Researcher: What surface of the target, the regulatory protein RecX from Paracoccaceae, does this antibody Fv cover? Here are the sequences.

Target: MGELVAGEVGYQIQKHCPDIRMRRLRALGKLNRLADYARDQGYSDKDFDALSKDPEARALRDGRVDAYLNAQGVTKGDVDSYCQLGYREIEAKTFVGRLLR

Starting design: VH: DVKLVESGGGLVKLGGSLKLSCAASGFSLYLSTFSWVRQTPEKRLELVAVINEFFGWIYYPDTVKGRFTISRDNAQNTLYLQMSSLKSEDTALYYCARSGGSFIGAMDYWGQGTTLTVSS VL: DVVMTQTPLSLPVSLGDQASISCRSSQSLLYEDGNTYLHWYLQKPGQSPKLLIYKVSNRASGVPDRFSGSGSGTDFTLKISRVEAEDLGVYFCSQSLEEPTTFGGGTKLEIK

Here is the predicted structure of the unmutated complex.
Amino acid sequence: MGELVAGEVGYQIQKHCPDIRMRRLRALGKLNRLADYARDQGYSDKDFDALSKDPEARALRDGRVDAYLNAQGVTKGDVDSYCQLGYREIEAKTFVGRLLR
Amino acid sequence: DVKLVESGGGLVKLGGSLKLSCAASGFSLYLSTFSWVRQTPEKRLELVAVINEFFGWIYYPDTVKGRFTISRDNAQNTLYLQMSSLKSEDTALYYCARSGGSFIGAMDYWGQGTTLTVSS
Amino acid sequence: DVVMTQTPLSLPVSLGDQASISCRSSQSLLYEDGNTYLHWYLQKPGQSPKLLIYKVSNRASGVPDRFSGSGSGTDFTLKISRVEAEDLGVYFCSQSLEEPTTFGGGTKLEIK
């Protein structure tokens, strides 16, 4: 759950801030590792995908993303607020910041 | 028995629109990254659009951003490319391609392609 | 974007020859996980591209061992130890480390 939230935060930052790019290959690698772990636990790929599309799980994820952005001072439509968050995350080498450059 | 089959290509006038389809069989679209890759008349390969269904992340290069839209229909195992405001440089053979687990970043399955010709 | 440069553009051979194709990237393709994200595809006449080698040296399923890949950083080589008729076509290198994925211009392997 936390990794999915962090990935989406990174995606939102790069989507709105033209100076920042996301290292999507790194995030896709984490997806493959998570899928491998789920397979080891007996989940099918369909079951693993269904977790991300469950309406309650999606709403929880989206709410946590929005709460994080808001708490960090991001304002919808304000490009600079996304960029400033991205720069801080990169400099602090947070989980999110390690997905950005 | 993984197969990708593109369709919907044809002749379109400058500024026109066209929707391409990519039907997948032998696997589900779950957990895959799908790309549209075009081959120009000069035989160069260029990425056109990428979608990762699990994250819902989409990428377009600047050459097509705002004109092309990638989407998918999991119920029909079908990937789409809606193209608008077509230019002569969009004339190409369009492939859909899949990248999966152990081939992160490598496109391990390709369709046979469908041709778009943009005429003046 | 990462520029991929292939040489030669055309490689005429006789059947049974060894062939060698070069690919250079405009930046290192080595990533922090120890992998190098350089791949090779073969497009036979009238066909779509097919994955041949992934991550420099790993042969895709069904690829004969006469194909081998090598290299590091920015310089890569595909070798075919004994060219067969089924090997003819256009070879593309590609990188998948940086968005967008980019391809080399291709090398046409053809009969002399």
């Amino acid at each position: 759950m936390g990794e999915l939230v962090a990935g989406e935060v990174g995606y939102q930052i790069q989507k709105h801030c033209p100076d920042i790019r996301m290292r999507r290959l790194r995030a896709l690698g984490k997806l493959n590792r998570l899928a491998d772990y789920a397979r080891d636990q007996g989940y099918s790929d369909k079951d693993f995908d269904a977790l991300s599309k469950d309406p309650e799980a999606r709403a929880l994820r989206d709410g946590r993303v929005d709460a994080y952005l808001n708490a960090q001072g991001v304002t919808k439509g304000d490009v600079d607020s996304y960029c400033q968050l991205g720069y801080r995350e990169i400099e602090a080498k947070t989980f999110v910041g390690r997905l950005l450059r | 028995d993984v197969k990708l089959v593109e369709s919907g290509g044809g002749l379109v006038k400058l500024g026109g629109s066209l929707k391409l389809s990519c039907a997948a069989s032998g696997f589900s679209l779950y957990l895959s990254t799908f790309s549209w890759v075009r081959q120009t008349p000069e035989k160069r390969l260029e990425l056109v659009a990428v979608i990762n269904e699990f994250f819902g992340w989409i990428y377009y290069p600047d050459t097509v951003k705002g004109r092309f839209t990638i989407s998918r229909d999991n119920a029909q195992n079908t990937l789409y490319l809606q193209m608008s405001s077509l230019k002569s440089e969009d004339t190409a053979l369009y492939y859909c391609a899949r990248s999966g687990g152990s081939f992160i970043g490598a496109m391990d399955y390709w369709g046979q392609g469908t041709t778009l010709t943009v005429s003046s | 974007d990462v520029v991929m440069t292939q040489t030669p553009l055309s490689l005429p051979v006789s059947l049974g020859d060894q062939a060698s194709i070069s690919c250079r990237s405009s930046q290192s393709l080595l990533y922090e996980d120890g992998n190098t994200y350089l791949h090779w595809y073969l497009q036979k006449p009238g066909q779509s591209p097919k994955l041949l080698i992934y991550k420099v040296s790993n042969r895709a399923s069904g690829v004969p061992d006469r194909f081998s890949g090598s290299g590091s950083g920015t310089d890569f080589t595909l070798k075919i130890s004994r060219v067969e008729a089924e090997d003819l076509g256009v070879y593309f290198c590609s990188q998948s480390l940086e968005e967008p994925t980019t391809f080399g211009g291709g090398t046409k392997l053809e009969i002399k």

Modeller: A mostly helical face, where leucines lie among charged side chains. The heavy chain covers target L31, F48 and Y11, while the light chain sits by target R24, L25 and R26. Numbering runs sequentially along each chain rather than following an antibody scheme. All structures and binding outcomes here are computed, not measured.

Researcher: Could you tell me whether heavy-chain G101L makes this a weaker binder?

Modeller: It is predicted to be stronger, in fact, and becomes the best design so far. The glycine, in CDR-H3, only grazes target N32, whereas leucine packs against both N32 and L31. It probably fills space that glycine leaves empty, covering a hydrophobic patch. Light-chain Y31 loses its hydrogen bond to target R26, apparently at little cost.

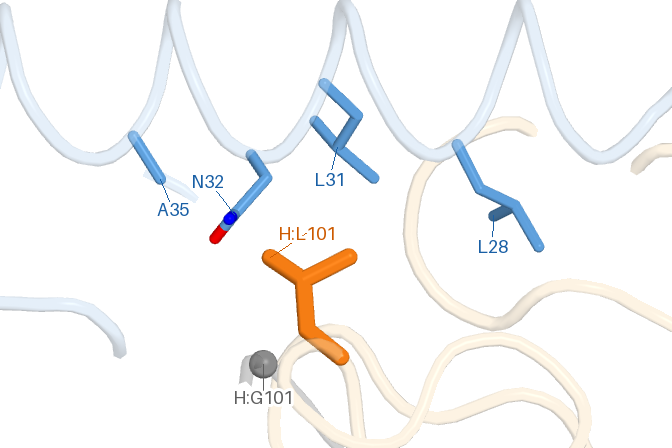
Heavy-chain G101L beside target L28, L31, N32 and A35, with the old side chain gray, the new one orange and target residues blue. In every panel, a dashed line is a polar contact in that particular model; the description keeps to bonds found in a majority of the models.

Researcher: If a heavy-chain F54R candidate were built, would it beat the best design so far?

Modeller: Probably not; it is predicted to fall short. In CDR-H2, phenylalanine rests on target L31, D49 and S52, with a backbone hydrogen bond to S52. Arginine instead forms a salt bridge with target E8. The pose shifts, and heavy-chain W57 loses its own hydrogen bond to E8, so the new charge pair seems a poor trade.

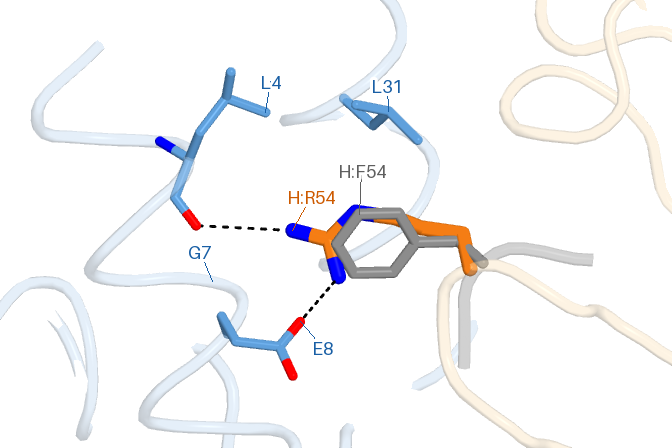
Heavy-chain F54R near target L4, G7, E8 and L31, with the old binder laid onto the new pose.

Researcher: Does light-chain Y31H strengthen or weaken the complex?

Modeller: Neither, in the prediction, so it is not adopted here. The CDR-L1 tyrosine lies against target L25 and R26, and the smaller histidine keeps only L25. That suggests its packing on R26 contributes little.

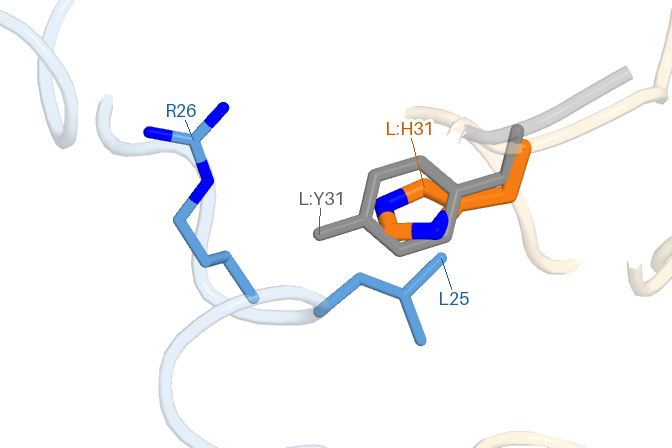
Light-chain Y31H with target L25 and R26.

Researcher: I'm deciding whether to order heavy-chain N52S. Does it bind better or worse?

Modeller: Worse; predicted binding drops. This CDR-H2 asparagine just brushes target L28, and serine just brushes R24 and L28, so direct contacts don't explain it. Heavy-chain Y30, F54 and I104 each lose some packing, which may mean asparagine helps hold the loops in place.

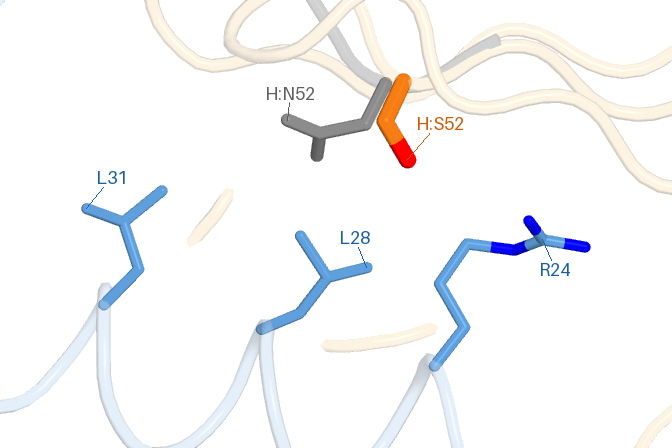
Heavy-chain N52S near target R24, L28 and L31.

Researcher: Claim: light-chain Y31S and the best design so far bind about equally. True or false?

Modeller: True, as modelled, and tyrosine stays. Serine gives up the ring's packing on target L25 and R26 and makes no lasting contact of its own. Taken with the histidine result, this implies that the position carries little of the interface.

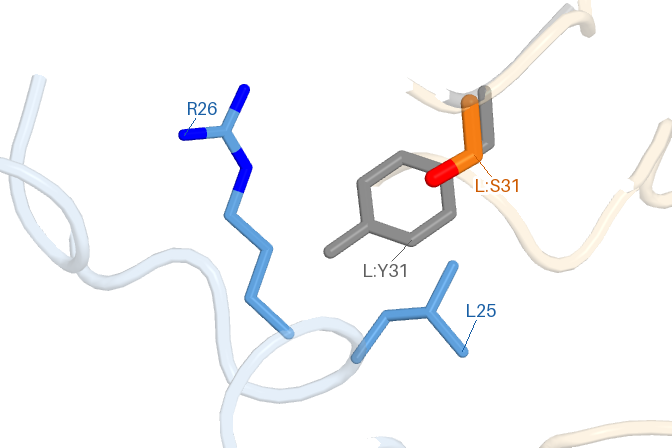
Light-chain Y31S with target L25 and R26.

Researcher: Would heavy-chain F54Q together with light-chain Y31H, E99Y and T101D make the binder better?

Modeller: Probably, yes; predicted binding improves, and all four are carried forward. Heavy-chain Q54 still packs on target L31 and S52, hydrogen-bonds to D49, and makes its backbone hydrogen bond with R58 instead of S52. Light-chain H31 again keeps only target L25.

In CDR-L3, Y99 retains packing on target R24 but gives up glutamate's salt bridge to it and a backbone hydrogen bond to R21. Light-chain D101 takes over that salt bridge, where threonine had no stable contact. An aromatic ring and a carboxylate plausibly suit arginine well, but no single substitution can be credited.

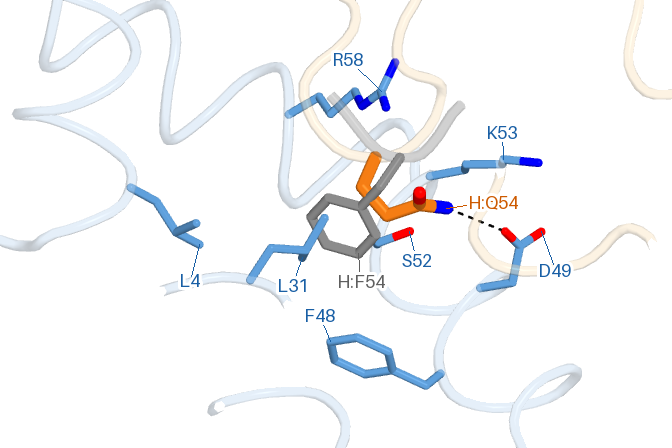
Heavy-chain F54Q among target L4, L31, F48, D49, S52, K53 and R58.

Researcher: Might heavy-chain I58F make it a weaker binder?

Modeller: Not weaker, just equivalent in the prediction, so isoleucine stays. Both residues hydrogen-bond to target Y11 through the CDR-H2 backbone, which is probably why the side chain matters little.

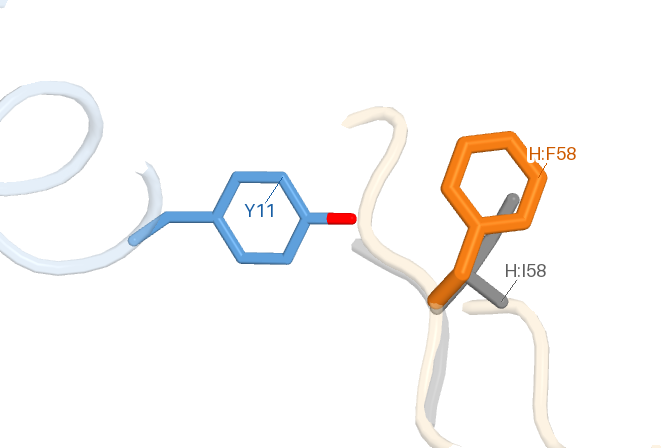
Heavy-chain I58F next to target Y11.

Researcher: Suppose heavy-chain L31E were made. Would it outdo the best design so far?

Modeller: Probably not; it is expected to fall far short. This CDR-H1 leucine packs against target D45, F48 and D49, with a backbone hydrogen bond to D49. Glutamate holds none of these, and the pose moves. A negative charge between two aspartates is likely repelled, and it makes a poor partner for the phenylalanine ring.

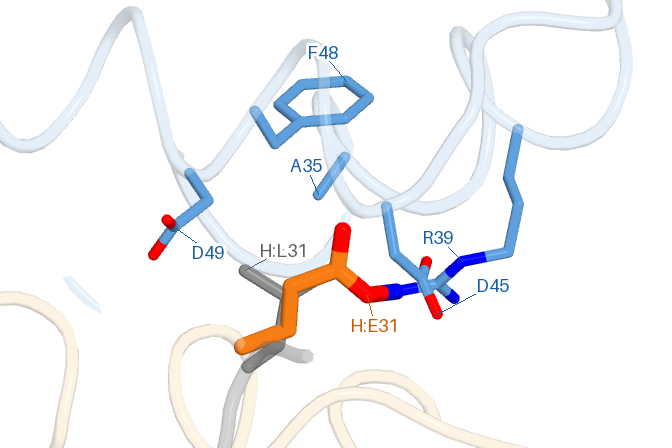
Heavy-chain L31E near target A35, R39, D45, F48 and D49.

Researcher: Is the complex strengthened or weakened by heavy-chain Y30H?

Modeller: Neither, by the computation, and tyrosine is kept. Both rings lie against target D45, K46 and D49 from CDR-H1, so the smaller one appears to do the same job.

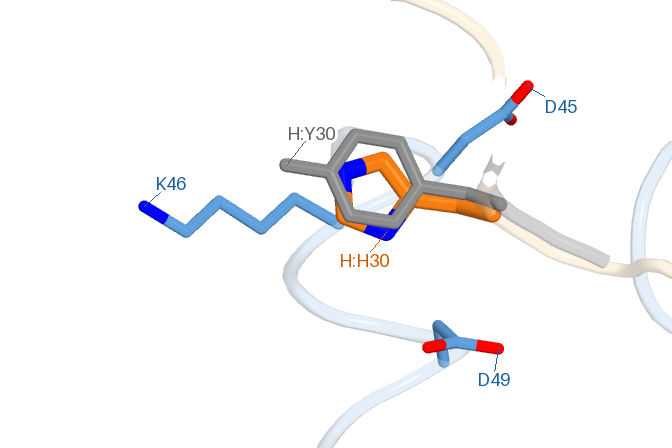
Heavy-chain Y30H with target D45, K46 and D49.

Researcher: Before I order light-chain Y99K, does it bind better or worse?

Modeller: Far worse, according to the prediction. Tyrosine packs on target R24, but the lysine candidate has no reliable pose, so its contacts can't be read. A positive charge beside that arginine is a plausible cause, since glutamate and tyrosine are both accommodated there.

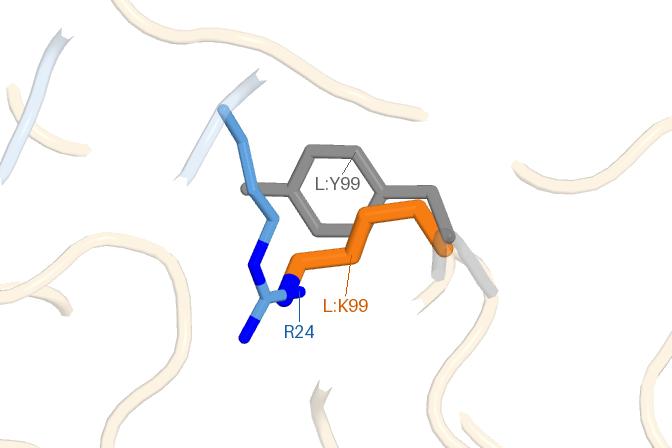
Light-chain Y99K by target R24, with the variant laid onto the earlier design's pose.

Researcher: True or false: light-chain L97F binds about as well as the best design so far.

Modeller: False; it is predicted to bind better, and is carried forward. The CDR-L3 leucine hardly reaches target L25, while phenylalanine packs against it. The larger hydrophobic side chain probably closes a gap.

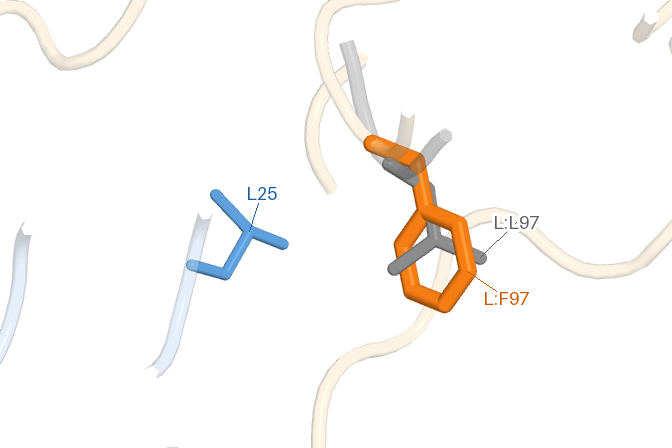
Light-chain L97F beside target L25.

Researcher: Would light-chain F97D improve the binder?

Modeller: Probably not; it looks worse in the prediction, so phenylalanine stays. The ring's packing on target L25 dwindles to a faint touch with aspartate. Short and charged, it seems ill suited to covering a leucine.

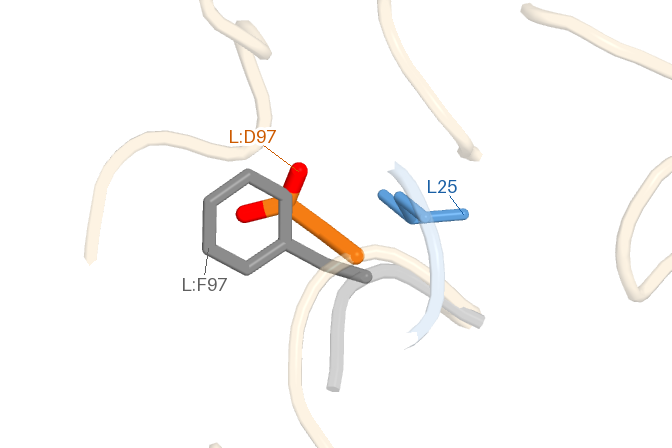
Light-chain F97D beside target L25.

Researcher: I wonder whether heavy-chain L101A makes for a weaker binder.

Modeller: Yes, a weaker one, as modelled. Leucine packs on target L31 and N32, but alanine only skims N32, much as glycine does. Heavy-chain L31 also loses its packing on target D45 and F48. A methyl group appears too small to fill this space.

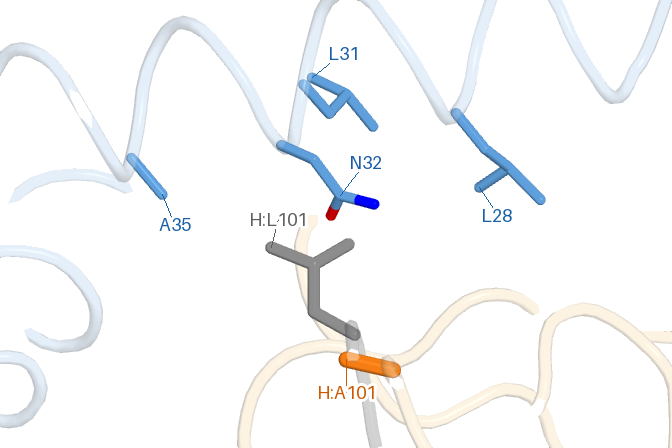
Heavy-chain L101A near target L28, L31, N32 and A35.

Researcher: Would a candidate with heavy-chain L31N, Q54G, W57Y and G105T beat the best design so far?

Modeller: Probably not; it is predicted to be far worse. No dependable pose emerges, so I can only describe what is replaced. Heavy-chain L31 packs on target D45, F48 and D49, and Q54 hydrogen-bonds to target D49. Heavy-chain W57 spans target G7, Y11, M22 and A27 and hydrogen-bonds to E8, while heavy-chain G105 scarcely meets target R24. Changing several well-connected residues at once may be too much, but the blame can't be divided.

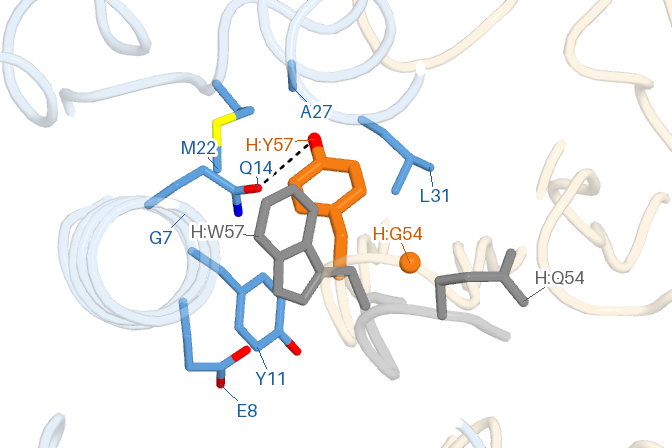
Heavy-chain W57Y and Q54G with target G7, E8, Y11, Q14, M22, A27 and L31.

Researcher: Do heavy-chain F55L, L101G and I104F with light-chain E at 99, that is Y99E, strengthen or weaken the complex?

Modeller: They weaken it greatly in the prediction. Heavy-chain L55 adds packing on target A27 and L28 but loses a backbone hydrogen bond to R61, and heavy-chain F104 extends from target L28 to L25 and G29. Light-chain E99 stays against target R24 and regains the backbone bond to R21.

Heavy-chain G101, however, trades its packing for a backbone hydrogen bond to target N32, and heavy-chain L31 loses hold of target D49. Removing the leucine at 101 is a reasonable suspect, given the earlier glycine and alanine results, though this candidate doesn't isolate it.

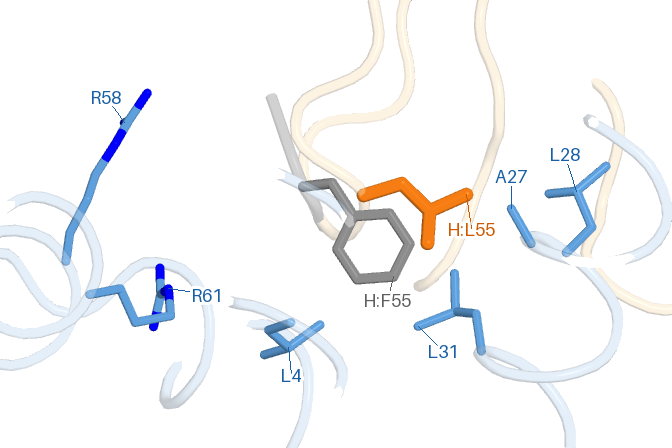
Heavy-chain F55L among target L4, A27, L28, L31, R58 and R61.

Researcher: I'm weighing an order for heavy-chain F55M. Better or worse?

Modeller: Better; predicted binding improves, making this the best design so far. The CDR-H2 phenylalanine packs on target L31 and has a backbone hydrogen bond to R61. Methionine loses that bond but packs on target L4, L31 and R61. Heavy-chain W57 and L101 also gain contact with target L28, and heavy-chain I104 with target L25. The flexible side chain may let the loops settle more snugly.

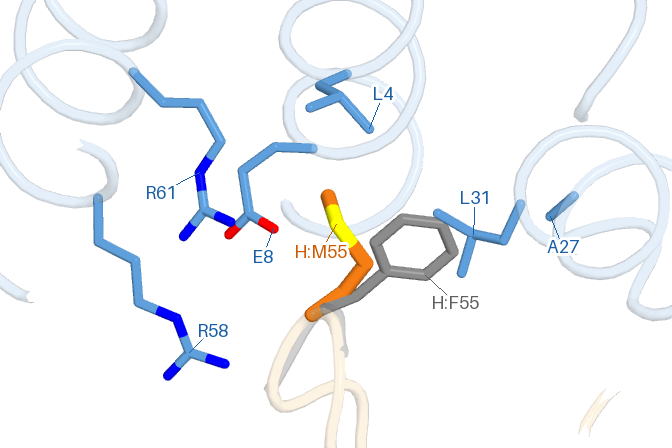
Heavy-chain F55M among target L4, E8, A27, L31, R58 and R61.

Researcher: Claim: heavy-chain L31Y, L101W and S102Y with light-chain Y99S leave binding about the same. True or false?

Modeller: False; this candidate is predicted to bind far worse. Heavy-chain Y31 reaches target A35 and hydrogen-bonds to the D45 backbone, but loses D49. Heavy-chain W101 keeps target L31 while losing L28 and N32. Heavy-chain Y102 hydrogen-bonds to target R39, where serine only grazed N32. Light-chain S99 swaps packing on target R24 for a backbone bond to R21. The new hydrogen bonds seem not to repay the lost packing, though no one substitution can be singled out.

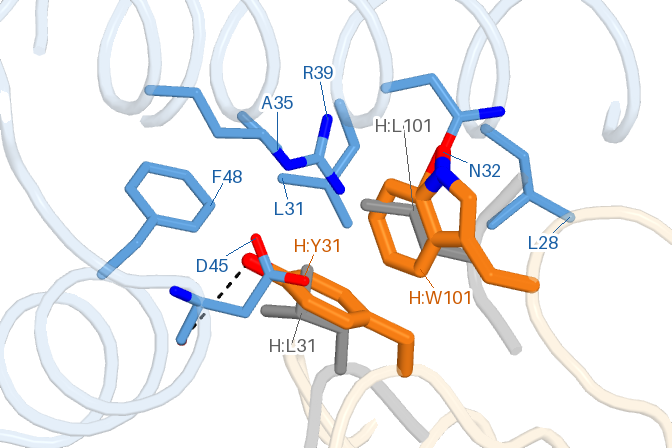
Heavy-chain L31Y and L101W with target L28, L31, N32, A35, R39, D45 and F48.

Researcher: Which design comes out best overall?

Modeller: The one with heavy-chain F54Q, F55M and G101L and light-chain Y31H, L97F, E99Y and T101D. It is predicted to bind far better than the starting design, with a confidently modelled interface.

Its sequence is: VH: DVKLVESGGGLVKLGGSLKLSCAASGFSLYLSTFSWVRQTPEKRLELVAVINEQMGWIYYPDTVKGRFTISRDNAQNTLYLQMSSLKSEDTALYYCARSGLSFIGAMDYWGQGTTLTVSS VL: DVVMTQTPLSLPVSLGDQASISCRSSQSLLHEDGNTYLHWYLQKPGQSPKLLIYKVSNRASGVPDRFSGSGSGTDFTLKISRVEAEDLGVYFCSQSFEYPDTFGGGTKLEIK

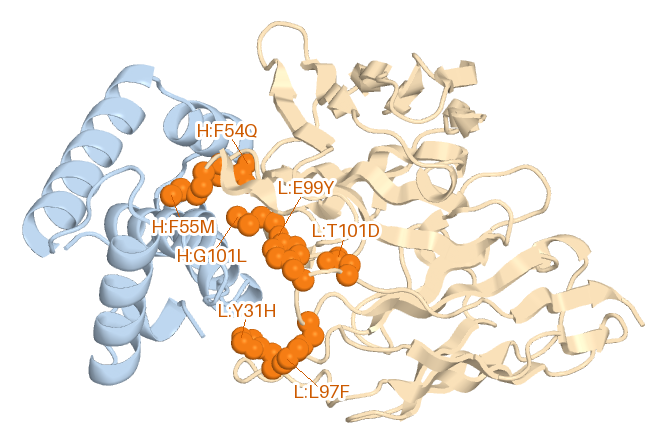
The whole final complex, with the target pale blue, the binder pale orange and the side chains that differ from the start as orange spheres.

Researcher: So what does this target want from a binder?

Modeller: The predictions favor well-fitted hydrophobic side chains over its leucines: heavy-chain L101 on target L28 and L31, heavy-chain M55 on target L4 and L31, and light-chain F97 on target L25. They also favor keeping heavy-chain L31 against target F48 and asparagine at heavy-chain 52. Heavy-chain W57 makes broad contact, though it is never changed alone.

Among the polar contacts, heavy-chain Q54 by target D49 and light-chain Y99 and D101 at target R24 are favored as a group. Light-chain 31 and heavy-chain 30 and 58 tolerate the substitutions tried.

The predictions argue against negative charge at heavy-chain 31 or light-chain 97, positive charge at heavy-chain 54 or light-chain 99, and shrinking heavy-chain 101. An added salt bridge or hydrogen bond is not expected to help if it comes at the cost of established packing.